# An antibody Fv against the phosphocarrier protein HPr

The target was the phosphocarrier protein HPr from Clostridia: MVSEKVIVLNPTGLHARPAAQLIKTAAQFKSHIIISKDNQQGSAKSLIALLGLGIRQGTEITVMAEGPDEEDALSSLIELIRSGFGELKSY

The starting antibody Fv, numbered sequentially along each chain, was: VH: EVQLVESGGGLVQPKGSLKLSCAASGFTFSSNAMNWVRQAPGKGLEWVARISSKKFNYVTYYADSVKDRFTISRDDSQSMLYLQMNNLKTEDTAMYYCVRIPYTYWGQGTSVTVSS VL: DIQMTQSPASLSASVGETVTITCRASGNIKNYLAWFQQKQGKSPQLLVYNANNLADGVPSRFSGSGSGTQYSLKINSLQPEDFGSYYCQHRDDKSSTFGGGTKLEIK

Co-folded model of the target and the binder:
Amino acid sequence: MVSEKVIVLNPTGLHARPAAQLIKTAAQFKSHIIISKDNQQGSAKSLIALLGLGIRQGTEITVMAEGPDEEDALSSLIELIRSGFGELKSY
Amino acid sequence: EVQLVESGGGLVQPKGSLKLSCAASGFTFSSNAMNWVRQAPGKGLEWVARISSKKFNYVTYYADSVKDRFTISRDDSQSMLYLQMNNLKTEDTAMYYCVRIPYTYWGQGTSVTVSS
Amino acid sequence: DIQMTQSPASLSASVGETVTITCRASGNIKNYLAWFQQKQGKSPQLLVYNANNLADGVPSRFSGSGSGTQYSLKINSLQPEDFGSYYCQHRDDKSSTFGGGTKLEIK
Repeated sequence: MVSEKVIVLNPTGLHARPAAQLIKTAAQFKSHIIISKDNQQGSAKSLIALLGLGIRQGTEITVMAEGPDEEDALSSLIELIRSGFGELKSY
Repeated sequence: EVQLVESGGGLVQPKGSLKLSCAASGFTFSSNAMNWVRQAPGKGLEWVARISSKKFNYVTYYADSVKDRFTISRDDSQSMLYLQMNNLKTEDTAMYYCVRIPYTYWGQGTSVTVSS
Repeated sequence: DIQMTQSPASLSASVGETVTITCRASGNIKNYLAWFQQKQGKSPQLLVYNANNLADGVPSRFSGSGSGTQYSLKINSLQPEDFGSYYCQHRDDKSSTFGGGTKLEIK
């Protein structure tokens, strides 16, 4: 199992559209992937679980992955989250 | 947008050496494992090497066909991936692609020809 | 290590036909298999991941199926842009293995 902490930077947090993007990316991997916030957890492959976590801009979360592609899964999810789901402005 | 741009290919004699580069942009390079994949003219795809990210201690893996002759490396401060190719053989002739996980991000390739 | 055997090596078909390409793994890969399309002179592009999921922007005439050691890519109603080479792939955090490829040519 591998994990990393990351701060959600985009204005809408993990609302419906960013959550759908995260699920789509997570689905590319066979590993079990868990998002954790304040001792609450949900599968990165479940929309209901992700929305139930109430993750907003500025929230620190932990991404955890376990499986044959756990390193790639973690790296891809962290990169997507850091990119801001296409909601961050470039100046 | 993720961009991967390979360079350093060319014509080289057998037993010679060549170093390939891949300039990466549009993502946090240090957080991503990187791969080289090659394709000989008219042939299929062959995975060559992988280097893990900084978090996973830059561990390297090689296909048997290139082991002990090729070295994958990276410079995270410059967002560069490298492939040092030594003791080159005619069967190393191929287009070489830089690839980021997940395998949806491929460069356009750099051509290596090993010929006497 | 897992070996991937892809068949056929080449295939001729007409626009509008349906074709199927297969990959066999030397051991159970638990649907961790991708399909790539490569048009001549271009880099490969992902079509299918995890055996049966279409990548973004891939037309619904493509579909993947299979389990265990045997997997298939099906292309319904071939279009002119579908001719090219196709590869299956299995991977993990250490290595990757491609099938030998299938060249799909216009009849």

All structures and binding outcomes described here were predicted by computation, and none was measured in an experiment.

## CDR-H1, CDR-H2 and the edge of CDR-L1

The first variant was heavy-chain Thr28Phe/Ser31Glu, in CDR-H1. Both original residues faced a target helix, Thr28 hydrogen-bonding to its Glu79 and Ser31 to its Ser75 and Arg82. The variant ranked level with the starting design, which was kept. Phe28 retained a backbone hydrogen bond and lay against target Glu79, Arg82 and Ser83, while Glu31 formed a salt bridge with Arg82. Heavy-chain Lys55, however, lost contact with target Ser3 and Leu74, which may have offset these gains.

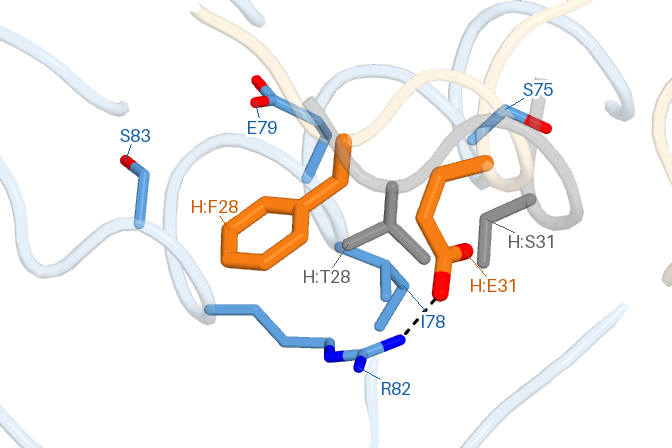
Heavy-chain Thr28Phe/Ser31Glu, with old side chains in gray, new ones in orange, and target Ser75, Glu79, Arg82 and Ser83 in blue. These views use one predicted model apiece and draw its polar contacts as dashes; the description keeps to bonds found in a majority of the models.

Heavy-chain Arg50Asn replaced a CDR-H2 residue that formed a salt bridge with target Asp72. It scored far below the starting design. No reliable complex was predicted, plausibly because a short, neutral amide could not reproduce that charge pair.

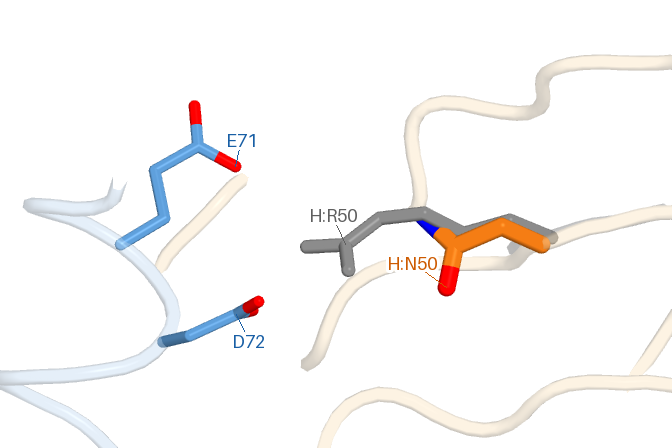
Heavy-chain Arg50Asn, laid onto the earlier design's pose, beside target Glu71 and Asp72.

Heavy-chain Ser31Glu/Ser53Leu changed the serine bonded to target Ser75 and Arg82, along with a CDR-H2 serine that only grazed Ser75. The pair came out far behind in the prediction, with no dependable binding geometry. Since Glu31 had been tolerated in the first variant, crowding by the larger leucine was a possible cause, though it was not tested alone.

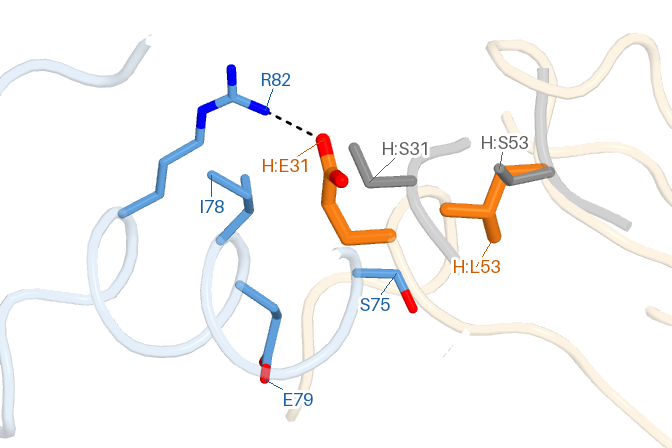
Heavy-chain Ser31Glu/Ser53Leu with target Ser75, Ile78, Glu79 and Arg82.

The next variant was heavy-chain Asn32Arg/light-chain Tyr32Lys. The asparagine lightly touched target Ser75 and Glu79, while the CDR-L1 tyrosine rested on target Lys30 and Asp69 and hydrogen-bonded to the latter. The variant ranked far worse than the starting design and could not be placed on HPr with confidence. Adding positive charge near acidic residues was apparently not enough, and either replacement could have done the damage.

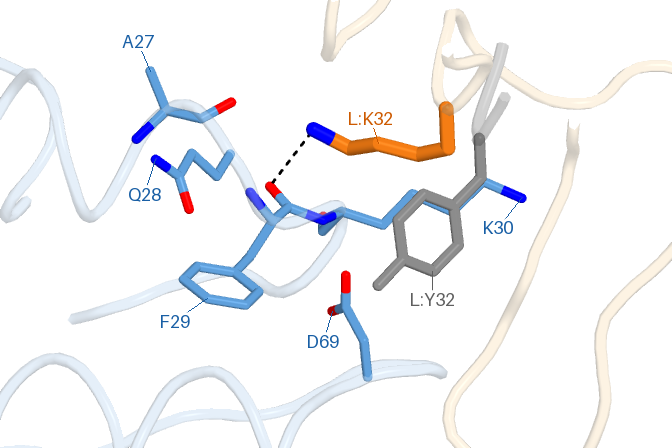
Light-chain Tyr32Lys with target Ala27, Gln28, Phe29, Lys30 and Asp69.

Heavy-chain Phe56Pro removed a CDR-H2 ring that lay against target Val2 and Glu71. It underperformed heavily in silico. No trustworthy pose emerged, but loss of the ring spanning the target's strand and helix was a likely cause, perhaps compounded by proline's constraint on the backbone.

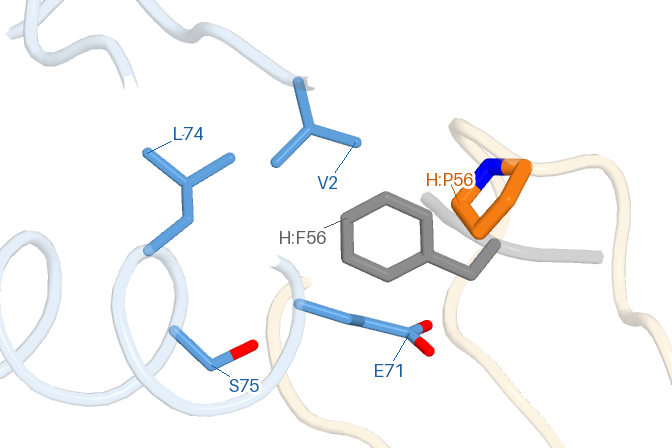
Heavy-chain Phe56Pro with target Val2, Glu71, Leu74 and Ser75.

Heavy-chain Asn32Leu/light-chain Lys30Asp altered the asparagine near target Ser75 and Glu79, and a CDR-L1 lysine whose backbone hydrogen-bonded to target Lys30. This variant came out far ahead in the prediction and became the best design so far. Leu32 packed against Ser75 and Glu79, whereas Asp30 made only slight contact with the target lysine. The leucine may have fitted the helix surface better, and the aspartate may have relieved repulsion between two lysines, but their contributions were not separated.

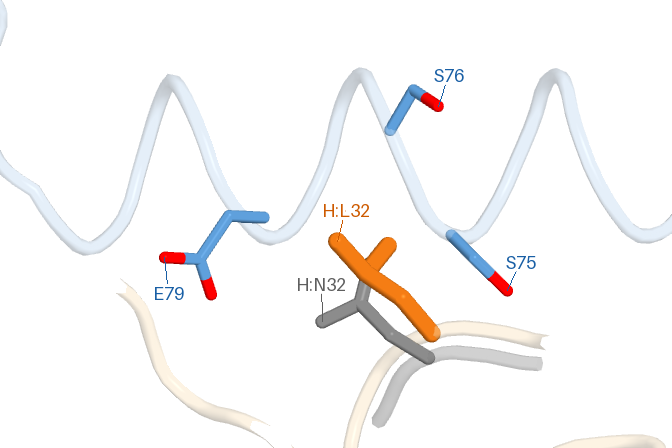
Heavy-chain Asn32Leu with target Ser75, Ser76 and Glu79.

## The target's loops and first strand

Light-chain Tyr32Glu replaced the ring that now rested on target Lys30 and Pro68. It scored far below the best design so far. Glu32 still touched Pro68 but sat close to the negative charge of target Asp69. Lost aromatic packing and charge repulsion probably outweighed a new salt bridge between light-chain Asp30 and target Lys30.

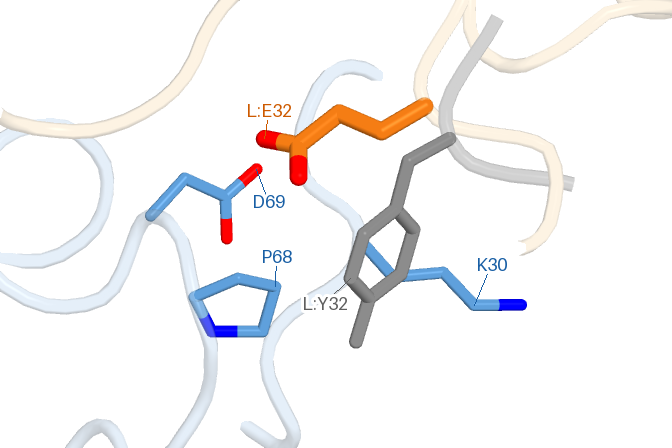
Light-chain Tyr32Glu with target Lys30, Pro68 and Asp69.

Heavy-chain Phe56Val/light-chain Asp93Ser shortened two side chains. Phe56 covered target Val2 and Glu71. Asp93, in CDR-L3, lay against target Asp69 and Glu71 and hydrogen-bonded to the backbone of Pro68, Glu70, Glu71 and Asp72. The variant ranked far worse. Val56 reached only Glu71, Ser93 merely brushed Pro68, and heavy-chain Lys55 lost target Ser3 and Leu74. A carboxylate suits the exposed backbone amides at the start of a helix, which may explain why Asp93 fitted among acidic neighbours, although this pair could not establish the cost of losing it.

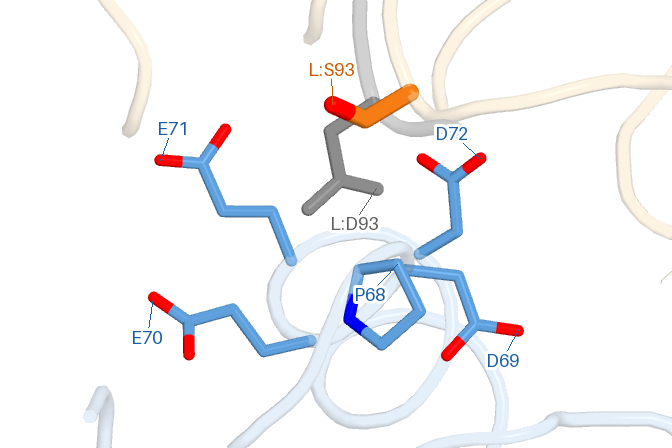
Light-chain Asp93Ser with the target segment from Pro68 to Asp72.

In heavy-chain Lys55Glu/light-chain Asp30Asn, the outgoing lysine had bonded to the backbone of target Ser3 and touched Glu4 and Leu74, while the aspartate had just reached target Lys30. The prediction put this variant far behind, without a well-defined complex. Repulsion between Glu55 and target Glu4 was a reasonable suspect, but removing the light-chain charge could also have mattered.

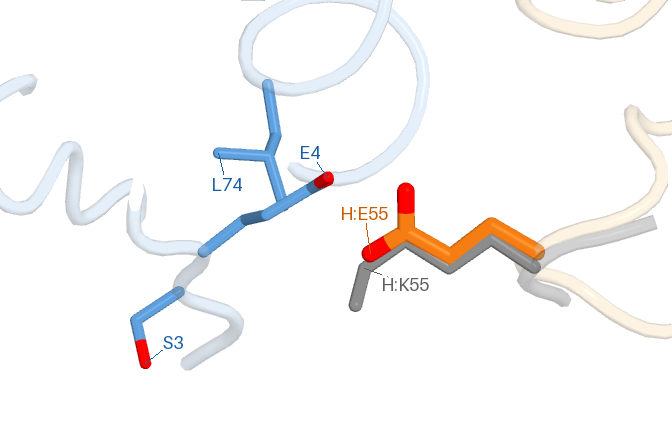
Heavy-chain Lys55Glu with target Ser3, Glu4 and Leu74.

Light-chain Asn31Asp/Asp92Glu changed an asparagine that skimmed target Lys30 and a CDR-L3 aspartate that rested on target Pro68. It underperformed the best design so far in silico. Asp31 remained only marginally in contact, and Glu92 found no steady partner, so the lost packing at Pro68 may have gone uncompensated.

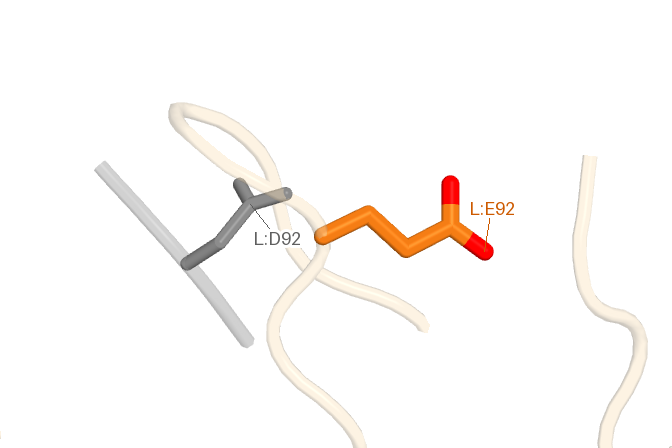
Light-chain Asp92Glu, with the old binder laid onto the new pose and no target residue near enough to draw.

Light-chain Tyr32Arg/Asn50Tyr replaced the ring on target Lys30 and Pro68, together with a CDR-L2 asparagine bonded to the backbone of target Ala27. The variant ranked far worse, and its placement was uncertain. Every variant lacking light-chain Tyr32 had fared poorly, suggesting a need for that ring, though the added bulk at position 50 offered another explanation here.

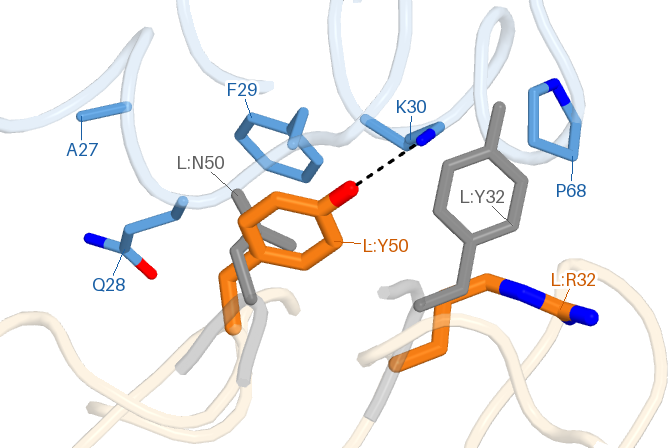
Light-chain Tyr32Arg/Asn50Tyr with target Ala27, Gln28, Phe29, Lys30 and Pro68.

## The helix from Glu70 to Ser83 and its surroundings

Heavy-chain Ser31Asp/Ile101Ser changed a serine that by now only grazed target Ser75 and Glu79, and a CDR-H3 isoleucine packed against target Asp72. It scored below the best design so far. Asp31 gained a backbone hydrogen bond to Ser75, contact with Glu79 and a salt bridge with target Arg82, and the light chain added contacts with target Gln28 and Lys30. Ser101, however, scarcely reached Asp72. Losing the isoleucine's bulk may have cost more than the other contacts returned.

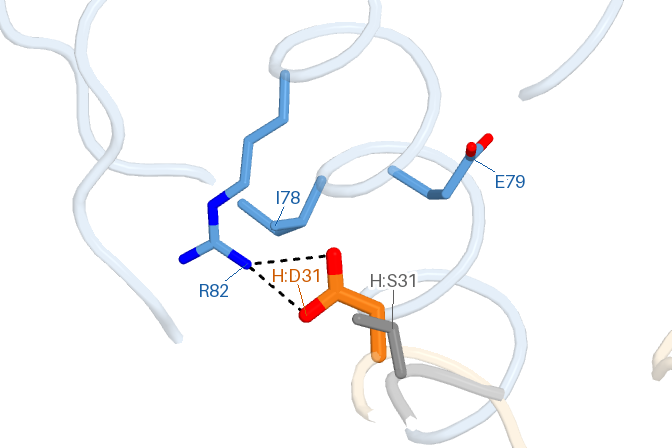
Heavy-chain Ser31Asp with target Ile78, Glu79 and Arg82.

Heavy-chain Phe56Val was then made alone, again removing the ring from target Val2 and Glu71. It came out far behind in the prediction. Valine kept only the Glu71 contact, and neighbouring heavy-chain Lys55 lost target Leu74. Together with the proline result, this suggested that the site needed a large side chain, and that hydrophobic character alone was insufficient.

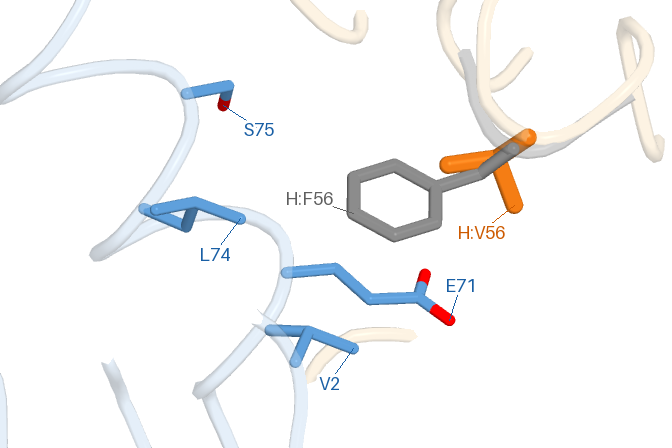
Heavy-chain Phe56Val with target Val2, Glu71, Leu74 and Ser75.

Heavy-chain Thr28Val exchanged a hydroxyl for a methyl group in a residue that hydrogen-bonded to target Glu79 through both backbone and side chain. The ranking was essentially unchanged, and the replacement was not kept. Val28 preserved the backbone bond and leaned on Glu79, implying that the hydroxyl was dispensable.

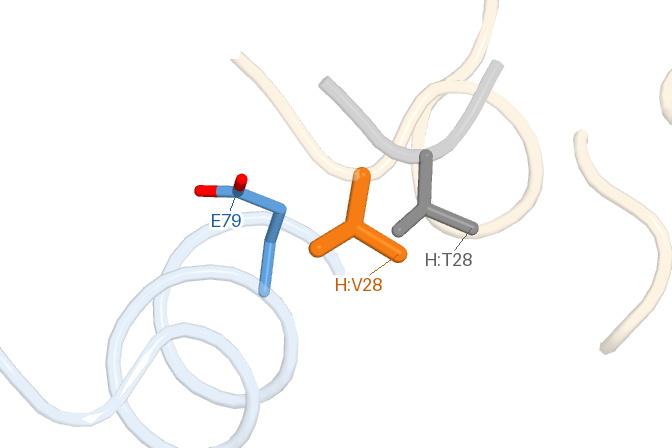
Heavy-chain Thr28Val with target Glu79.

Light-chain Asn31Glu lengthened and charged a residue in slight contact with target Lys30. It scored on a par with the best design so far and was set aside. Glu31 packed against that lysine and formed a salt bridge with it, and heavy-chain Ser31 settled against target Glu79. The added contacts did not explain the tie, although surface salt bridges often barely repay the cost of displacing water.

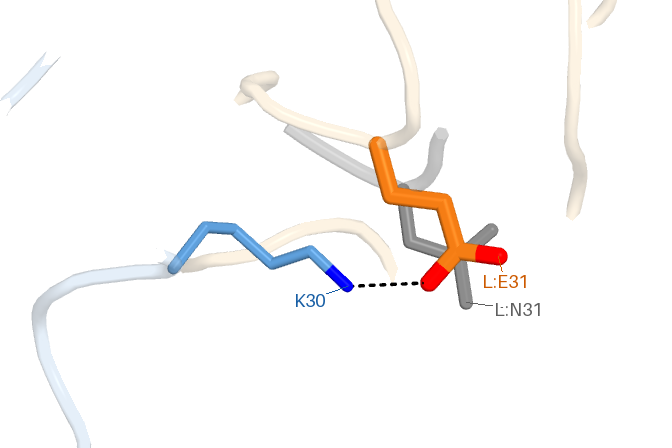
Light-chain Asn31Glu with target Lys30.

Heavy-chain Ser31Glu, now on its own, replaced the serine loosely touching target Ser75 and Glu79. It outperformed the best design so far in silico and was carried forward. Glu31 bonded through its backbone to Ser75, packed against Glu79 and bonded to that residue's backbone, and formed a salt bridge with target Arg82. Heavy-chain Thr28 and Pro102 also gained packing on target Glu79 and Gln28, respectively. The long acidic side chain probably suited the reach to Arg82. Its earlier appearances had involved other replacements and preceded heavy-chain Leu32, so its benefit may have been masked or dependent on context.

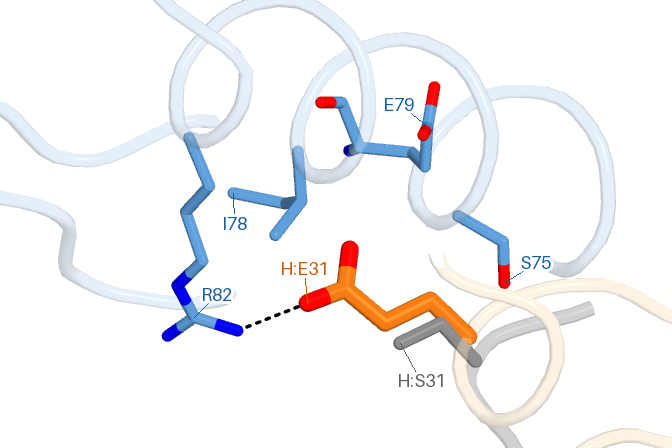
Heavy-chain Ser31Glu with target Ser75, Ile78, Glu79 and Arg82.

Heavy-chain Thr28Phe/Lys55Arg changed the threonine on target Glu79 and the lysine that now touched target Leu74 and formed a salt bridge with Glu4. The variant ranked better and became the best design so far. Phe28 kept the backbone bond and spread across target Glu79, Arg82 and Ser83, while heavy-chain Glu31 added packing against Arg82. Arg55 held the Glu4 salt bridge but not the Leu74 contact. Broader coverage of the helix with the strand contact preserved may explain the gain, which could not be assigned to either replacement alone.

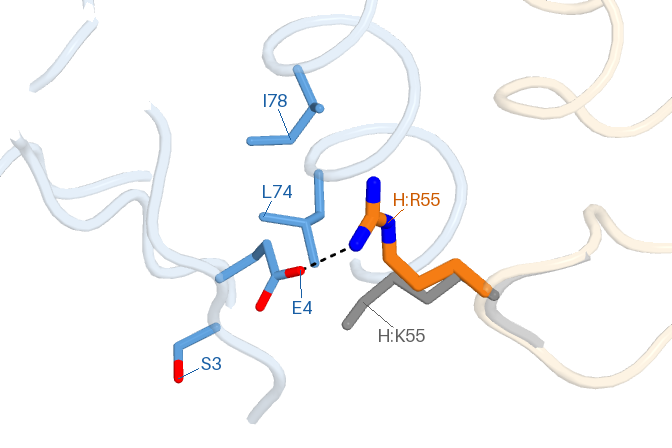
Heavy-chain Lys55Arg with target Ser3, Glu4, Leu74 and Ile78.

Heavy-chain Arg55Trp/light-chain Arg91Lys replaced the arginine paired with target Glu4 and a CDR-L3 arginine that just brushed target Gln28. It scored far below the best design so far. Trp55 touched Glu4 without a salt bridge, and Lys91 only grazed target Asp69. Heavy-chain Lys54 came near the like charge of target Arg82, and heavy-chain Pro102 lost Gln28. The missing charge pair was a likely contributor, though not an isolated one.

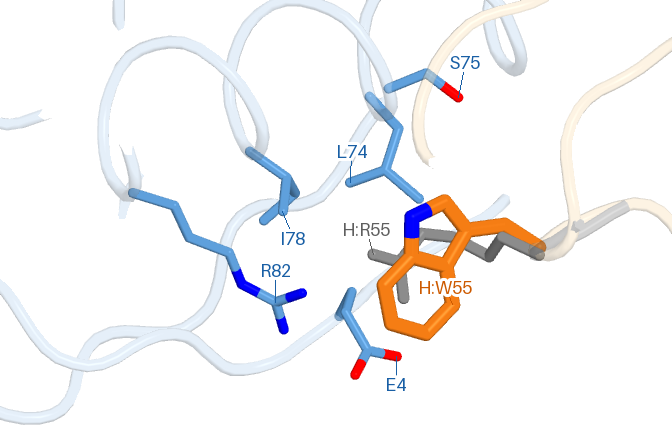
Heavy-chain Arg55Trp with target Glu4, Leu74, Ser75, Ile78 and Arg82.

## The whole interface

The best design overall carried heavy-chain Thr28Phe/Ser31Glu/Asn32Leu/Lys55Arg and light-chain Lys30Asp. It ranked far better than the starting design, and its interface was predicted with confidence.

Its sequence was: VH: EVQLVESGGGLVQPKGSLKLSCAASGFFFSELAMNWVRQAPGKGLEWVARISSKRFNYVTYYADSVKDRFTISRDDSQSMLYLQMNNLKTEDTAMYYCVRIPYTYWGQGTSVTVSS VL: DIQMTQSPASLSASVGETVTITCRASGNIDNYLAWFQQKQGKSPQLLVYNANNLADGVPSRFSGSGSGTQYSLKINSLQPEDFGSYYCQHRDDKSSTFGGGTKLEIK

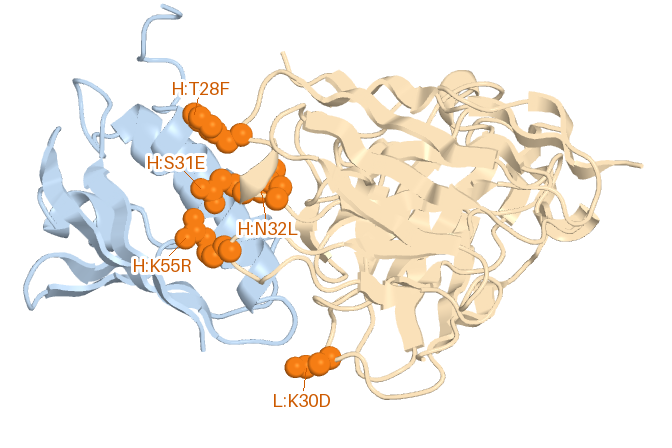
The final complex, with the target in pale blue, the binder in pale orange and side chains that differ from the start as orange spheres.

Along the target helix from Ser75 to Ser83, the predictions favored close packing combined with one well-placed charge. Heavy-chain Glu31, paired with target Arg82, was the only replacement shown to help on its own. Heavy-chain Leu32 and Phe28 supplied nonpolar packing in successful pairs. At the target's first strand, the predictions favored a large aromatic ring at heavy-chain position 56 and a positive side chain at position 55, facing target Glu4. Around target Asp72, they favored keeping heavy-chain Arg50 and, less certainly, the bulky Ile101.

On the light chain, the preferred design kept Tyr32 against target Lys30 and Pro68. Evidence from paired replacements was also consistent with light-chain Asp30 near the target lysine, Asn50 bonding to the target backbone, Asp92 against Pro68 and Asp93 at the start of the helix. The predictions disfavored shrinking heavy-chain Phe56, giving up the positive charges opposite target Asp72 or Glu4, and putting a charged residue in place of light-chain Tyr32. They did not reward every added salt bridge, particularly when existing packing was lost in the same variant.